# Mutating a nanobody against an archaeal CopG domain protein

The target is an archaeal ribbon-helix-helix protein, CopG domain-containing: MINVSVDESERMFLEEMAKSKHIKKSEIVKDLLDRGRILFAVNEYEQGKASLEKASKIAGVSISEFMDILSKLNVKSRVDYEDYLTGLKNLKEVW

The starting nanobody, numbered sequentially, is: QVQLQESGGGLVQAGGSLRLSCAASGSRFIFNTMGWYRQAPGKQRELVAHSPLYAENEYADSVKGRFTISRDNAKNTVYLQMNSLKPEDTAVYYCNAERYFFGLPILDYWGQGTQVTVSS

All structures and binding effects described here are computed, so however plausible they look, they remain unmeasured predictions.

Trial 1. L107K changes a leucine in the nanobody's CDR3 that rests on the target's Glu65 and Ile69. The calculation strongly disfavors it, and the starting design remains the reference, the design each trial builds on and is compared with. The variant has no reliable pose. Lysine might have paired with Glu65, but a nonpolar side chain probably suits Ile69 better.

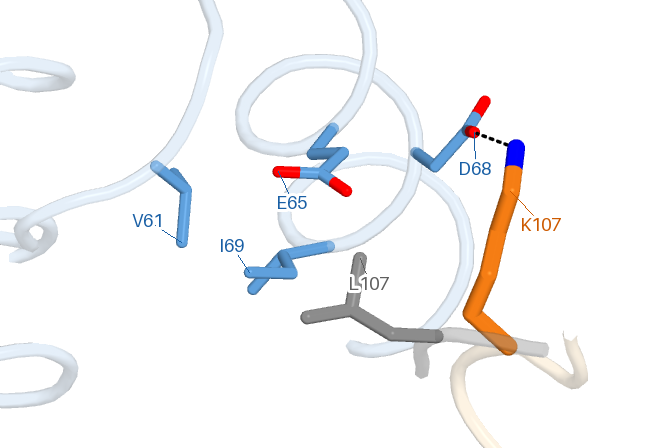
L107K near the target's Glu65 and Ile69, with the old side chain in gray, the new one in orange and target residues in blue. Each close-up shows one of several predicted models, with close polar atoms joined by dashes; a bond that most other predictions lack is treated as absent in the text.

Trial 2. F29I/I30V/Y54H spans CDR1 and CDR2. Phe29 lies against the target's Asp34, and Ile30 against Glu27, Lys30 and Asp31. Tyr54 covers the target's Met17, Lys21 and Ile23 and hydrogen-bonds to Asp31. This set is heavily disfavored and cannot be placed with confidence. Every replacement is smaller, so lost packing is a plausible cause.

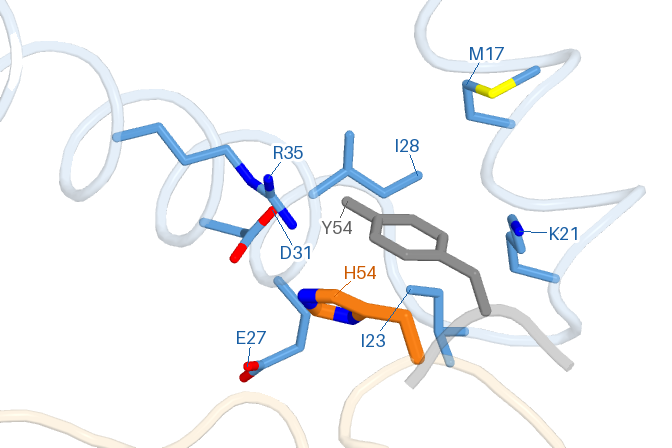
Y54H with the target's Met17, Lys21, Ile23 and Asp31.

Trial 3. L104A/P105T/L107S alters CDR3, where Leu104 touches the target's Lys76, the Pro105 backbone hydrogen-bonds to Lys72, and Leu107 meets Glu65 and Ile69. The calculation disfavors the result and offers no dependable pose. Trimming the leucines removes hydrophobic surface, and replacing proline may loosen the loop.

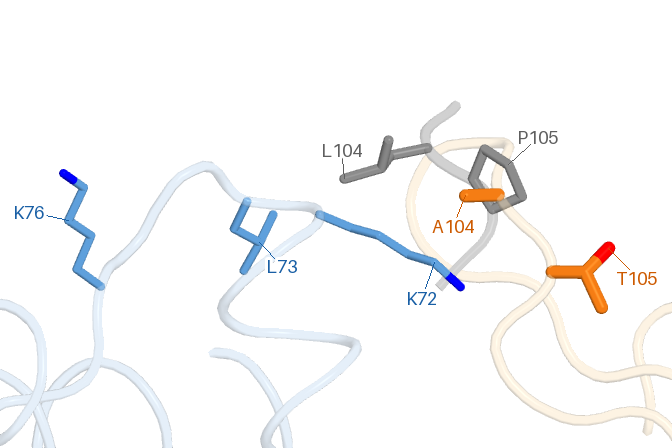
L104A and P105T beside the target's Lys72, Leu73 and Lys76.

Trial 4. F101E/L107R/Y109K also falls in CDR3. Phe101 sits on the target's Ile38, Leu39 and Leu73, Leu107 on Glu65 and Ile69, and Tyr109 hydrogen-bonds to Glu65. The variant is strongly disfavored, with its position on the target uncertain. Charges facing largely nonpolar surface would be costly to bury, which may outweigh any attraction to Glu65.

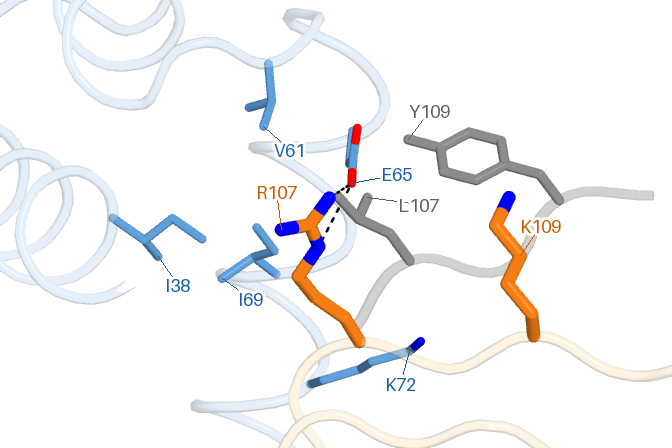
L107R and Y109K near the target's Val61, Glu65 and Ile69.

Trial 5. I30R/Y54L/R99Q replaces residues that all touch the target's Asp31: Ile30 by packing, Tyr54 through a hydrogen bond and Arg99, in CDR3, through a salt bridge. The calculation comes down firmly against it. No trustworthy pose emerges, though disturbing so much around one aspartate could explain the loss.

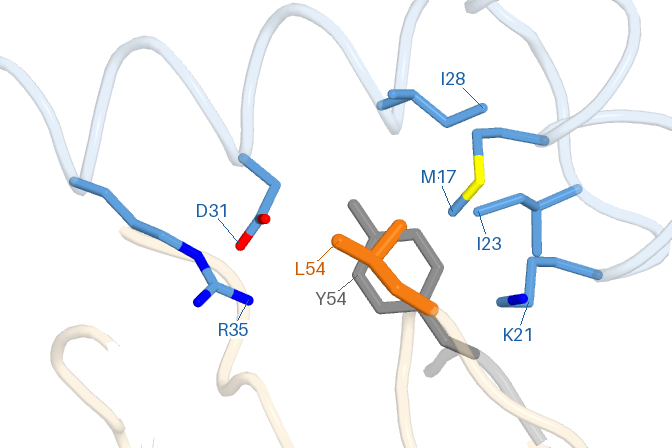
Y54L with the target's Met17, Lys21, Ile23 and Asp31.

Trial 6. F102Y adds a hydroxyl to a CDR3 ring that leans on the target's Arg35. The calculation is indifferent, and the reference stays. Tyr102 only grazes Arg35, which suggests that close packing between this ring and the arginine contributes little.

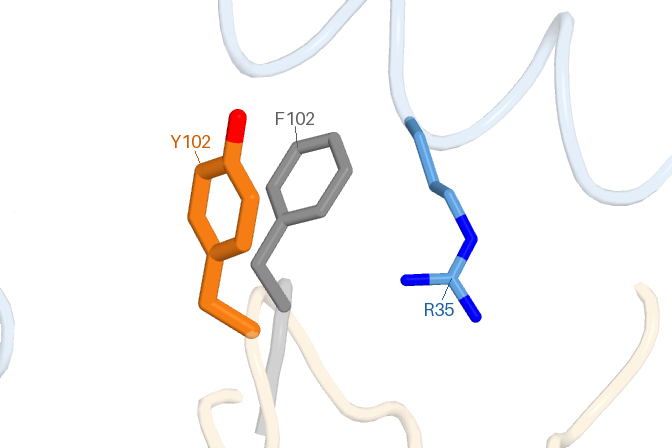
F102Y beside the target's Arg35.

Trial 7. L53Y/R99Q/I106Q changes Leu53 in CDR2, which contacts the target's Ile23 and Asp31, along with Arg99, the partner of Asp31. In CDR3, Ile106 packs against the target's Ile69 and bonds to Lys72 through its backbone. The combination is sharply disfavored and yields no convincing pose. Tyrosine may crowd its site, or glutamine may cover Ile69 poorly.

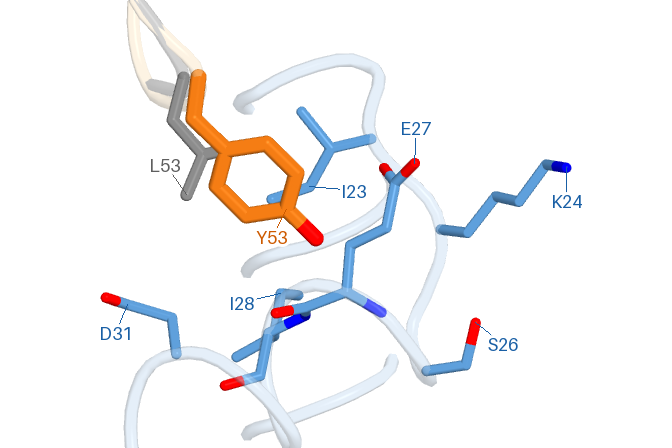
L53Y, overlaid on the reference pose, near the target's Ile23, Glu27 and Asp31.

Trial 8. R28Q/R99E/F101Y involves Arg28 in CDR1, which touches the target's Gly60, makes a backbone hydrogen bond to Lys30 and lies near the like-charged Arg37. Arg99 pairs with the target's Asp31, and Phe101 covers Ile38, Leu39 and Leu73. The calculation disfavors this by a wide margin, leaving the pose unresolved. Repulsion between Glu99 and the target's Asp31 and Asp34 is one suspect, although it is not tested alone.

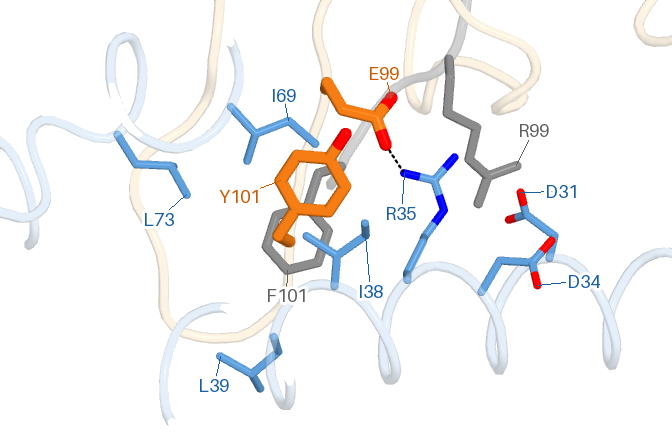
F101Y and R99E with the target's Asp31, Asp34, Ile38 and Leu39.

Trial 9. I30N/R99M/F101V replaces Ile30 on the target's Glu27, Lys30 and Asp31, the Arg99 salt bridge, and the Phe101 ring on Ile38, Leu39 and Leu73. It is neither favored nor disfavored, so the reference is unchanged. Asn30 still touches the target's Lys30 and keeps the backbone bond to Asp34, Met99 packs on Arg35, and Val101 on Leu39. The nanobody's Phe29 gains Ile38, while Phe102 leaves Arg35 and Ile106 leaves Ile69. Apparently neither the salt bridge nor the Phe101 ring is indispensable in this combination.

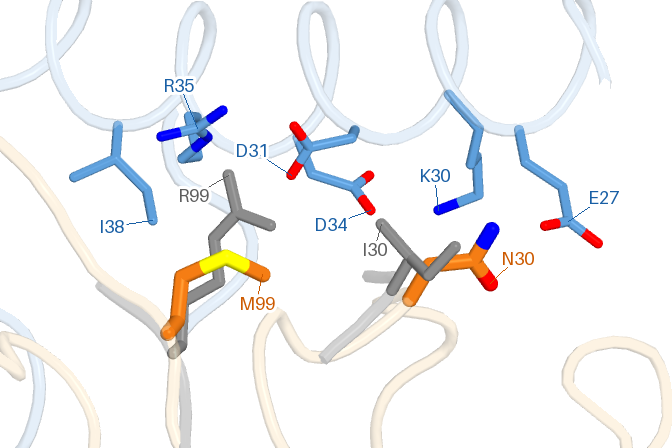
I30N and R99M near the target's Lys30, Asp31, Asp34 and Arg35.

Trial 10. I30K/Y54R/F102L swaps Ile30, next to the target's Glu27 and Asp31, Tyr54 on Met17, Lys21 and Ile23, and Phe102 on Arg35. The variant is heavily disfavored, and its contacts cannot be read reliably. The added positive charges have acidic neighbors, but the target's Lys21 and Lys30 are close too and may repel them.

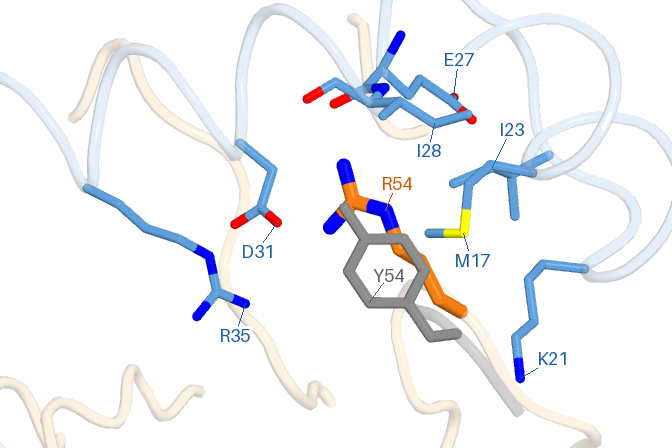
Y54R, overlaid on the reference pose, with the target's Met17, Lys21 and Asp31.

Trial 11. R28L removes the arginine that touches the target's Gly60 and Lys30 and sits near Arg37. The calculation sees essentially no difference, and the mutation is not kept. Leu28 just brushes Lys30. Relief from charge repulsion may offset the lost contact, or the side chain may simply matter little.

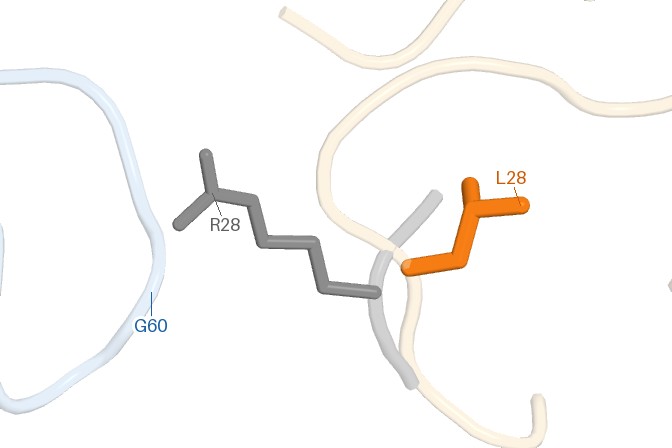
R28L near the target's Gly60.

Trial 12. N57T/P105V/L107G combines a change at Asn57, a CDR2 residue with no lasting target contact, with changes at Pro105, by the target's Lys72, and Leu107, on Glu65 and Ile69. It is disfavored, with no settled pose. Glycine offers nothing to pack against Ile69, and both CDR3 mutations could make the loop more flexible.

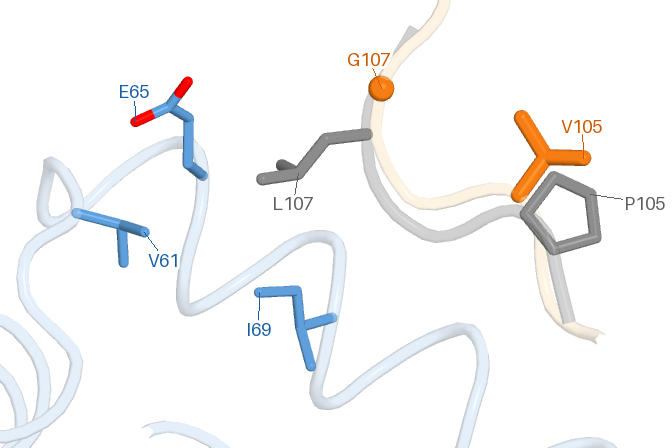
L107G and P105V with the target's Val61, Glu65 and Ile69.

Trial 13. R28I/L53R/F102W changes Arg28 by the target's Gly60, Leu53 on Ile23 and Asp31, and Phe102 on Arg35. The calculation strongly disfavors the set and cannot position it confidently. Since other substitutions at 28 and 102 are tolerated, a long, charged residue at 53 is a reasonable suspect, though bulky tryptophan could also interfere.

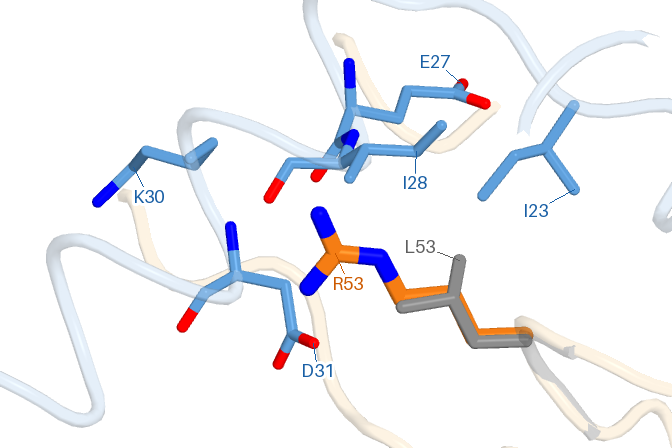
L53R, overlaid on the reference pose, near the target's Ile23, Glu27 and Asp31.

Trial 14. R28T/T33V/R99K alters Arg28 near the target's Lys30, Arg37 and Gly60, Thr33 in CDR1, which makes no steady contact, and Arg99, paired with Asp31. The calculation favors it, and it becomes the reference. Thr28 keeps the backbone bond to Lys30 without a like charge beside Arg37, and Val33 still has no steady partner. Lys99 forms salt bridges with both Asp31 and Asp34, though it remains near Arg35. Better charge matching is the likely explanation, but no single mutation can claim the gain.

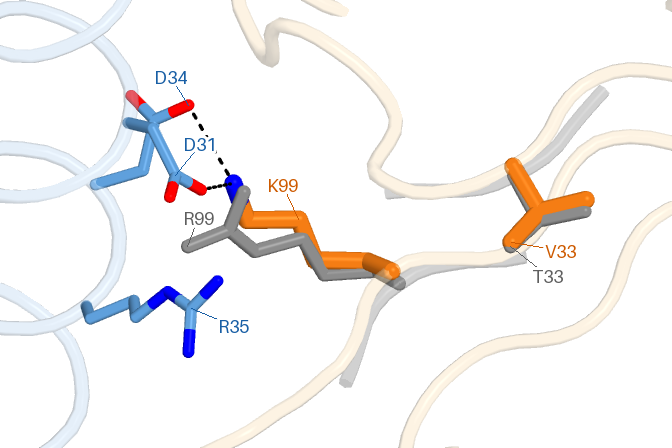
R99K and T33V with the target's Asp31, Asp34 and Arg35.

Trial 15. F29K/Y54W/L104I starts from a pose in which Phe29 touches the target's Asp34 and Val61, Tyr54 covers Met17, Lys21, Ile23 and Asp31, and Leu104 skims Lys72 and Leu73. This trio is favored and carried forward. Lys29 stays against Asp34 and hydrogen-bonds to the backbone of the target's Ala59, despite nearby Arg37. Trp54 retains the Asp31 hydrogen bond and extends to Ile28, while Ile104 settles on Leu73. The larger ring probably fills its patch better, though all three mutations may contribute.

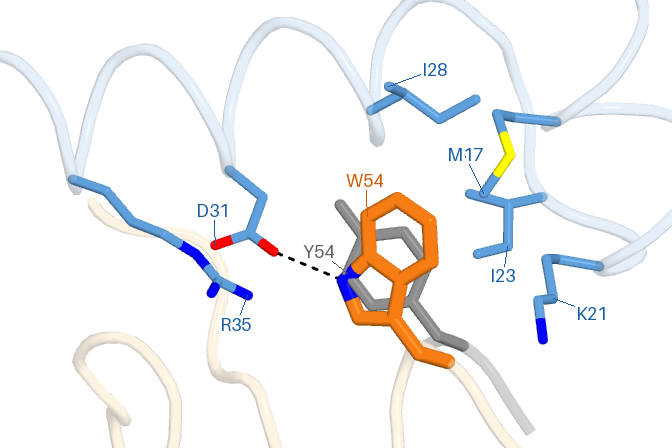
Y54W with the target's Met17, Lys21, Ile23, Ile28 and Asp31.

Trial 16. F101L removes the ring that now contacts the target's Arg35, Ile38, Leu39 and Leu73. It is favored by the calculation and joins the reference. Leu101 packs only on Arg35. The nanobody's Phe102 shifts from Arg35 to Leu39 and Leu107 gains Val61, while Ile104 loses Leu73 and Ile106 loses Ile69. The contacts alone do not explain the improvement, but a smaller residue may let CDR3 settle more comfortably.

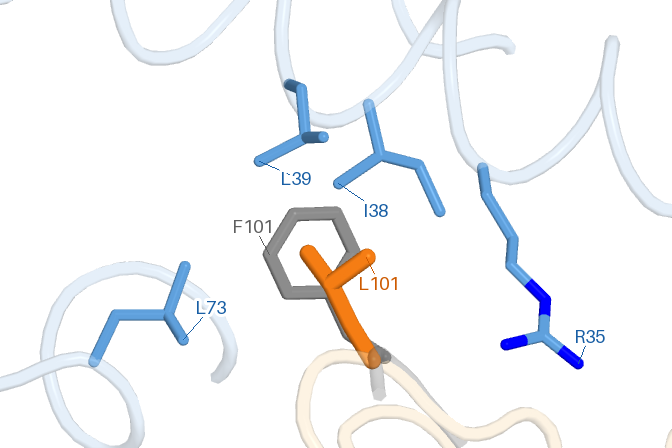
F101L beside the target's Arg35, Ile38, Leu39 and Leu73.

The best design carries R28T/F29K/T33V/Y54W/R99K/F101L/L104I. It is strongly favored over the start, with moderate confidence in its predicted interface.

Its sequence is: QVQLQESGGGLVQAGGSLRLSCAASGSTKIFNVMGWYRQAPGKQRELVAHSPLWAENEYADSVKGRFTISRDNAKNTVYLQMNSLKPEDTAVYYCNAEKYLFGIPILDYWGQGTQVTVSS

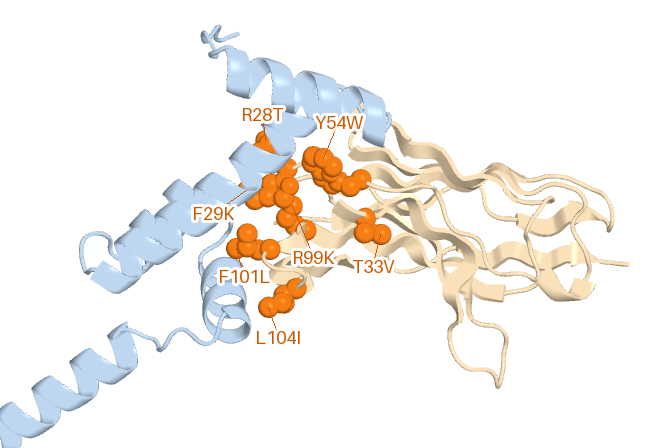
The final complex, with the target in pale blue, the nanobody in pale orange and mutated side chains as orange spheres.

The predictions favor a binder organized around the target's Asp31 and Asp34. Lysine at nanobody position 99 pairs with both, Asn32 hydrogen-bonds to Asp31, and Ile30 reaches Asp34 through its backbone. At 54, the preference appears to be a large aromatic that covers the target's Met17, Lys21, Ile23 and Ile28 while bonding to Asp31. Position 28 can be small and neutral, and 29 accommodates lysine. The framework's Asn73 and CDR3's Tyr109, never varied alone, hydrogen-bond to the target's Glu27 and Glu65 respectively.

Along CDR3, the calculation favors hydrophobic side chains: leucine over phenylalanine at 101, Phe102 on the target's Leu39, Ile106 on Ile38, and Leu107 on Val61, Glu65 and Ile69. Lysine at 107 is the clearest thing to avoid, and every other replacement there is also part of a disfavored variant. Acidic residues at 99 or 101, basic ones at 30, 53 or 54, smaller ones at 54 and the loss of Pro105 also look risky, though that evidence comes only from combined mutations.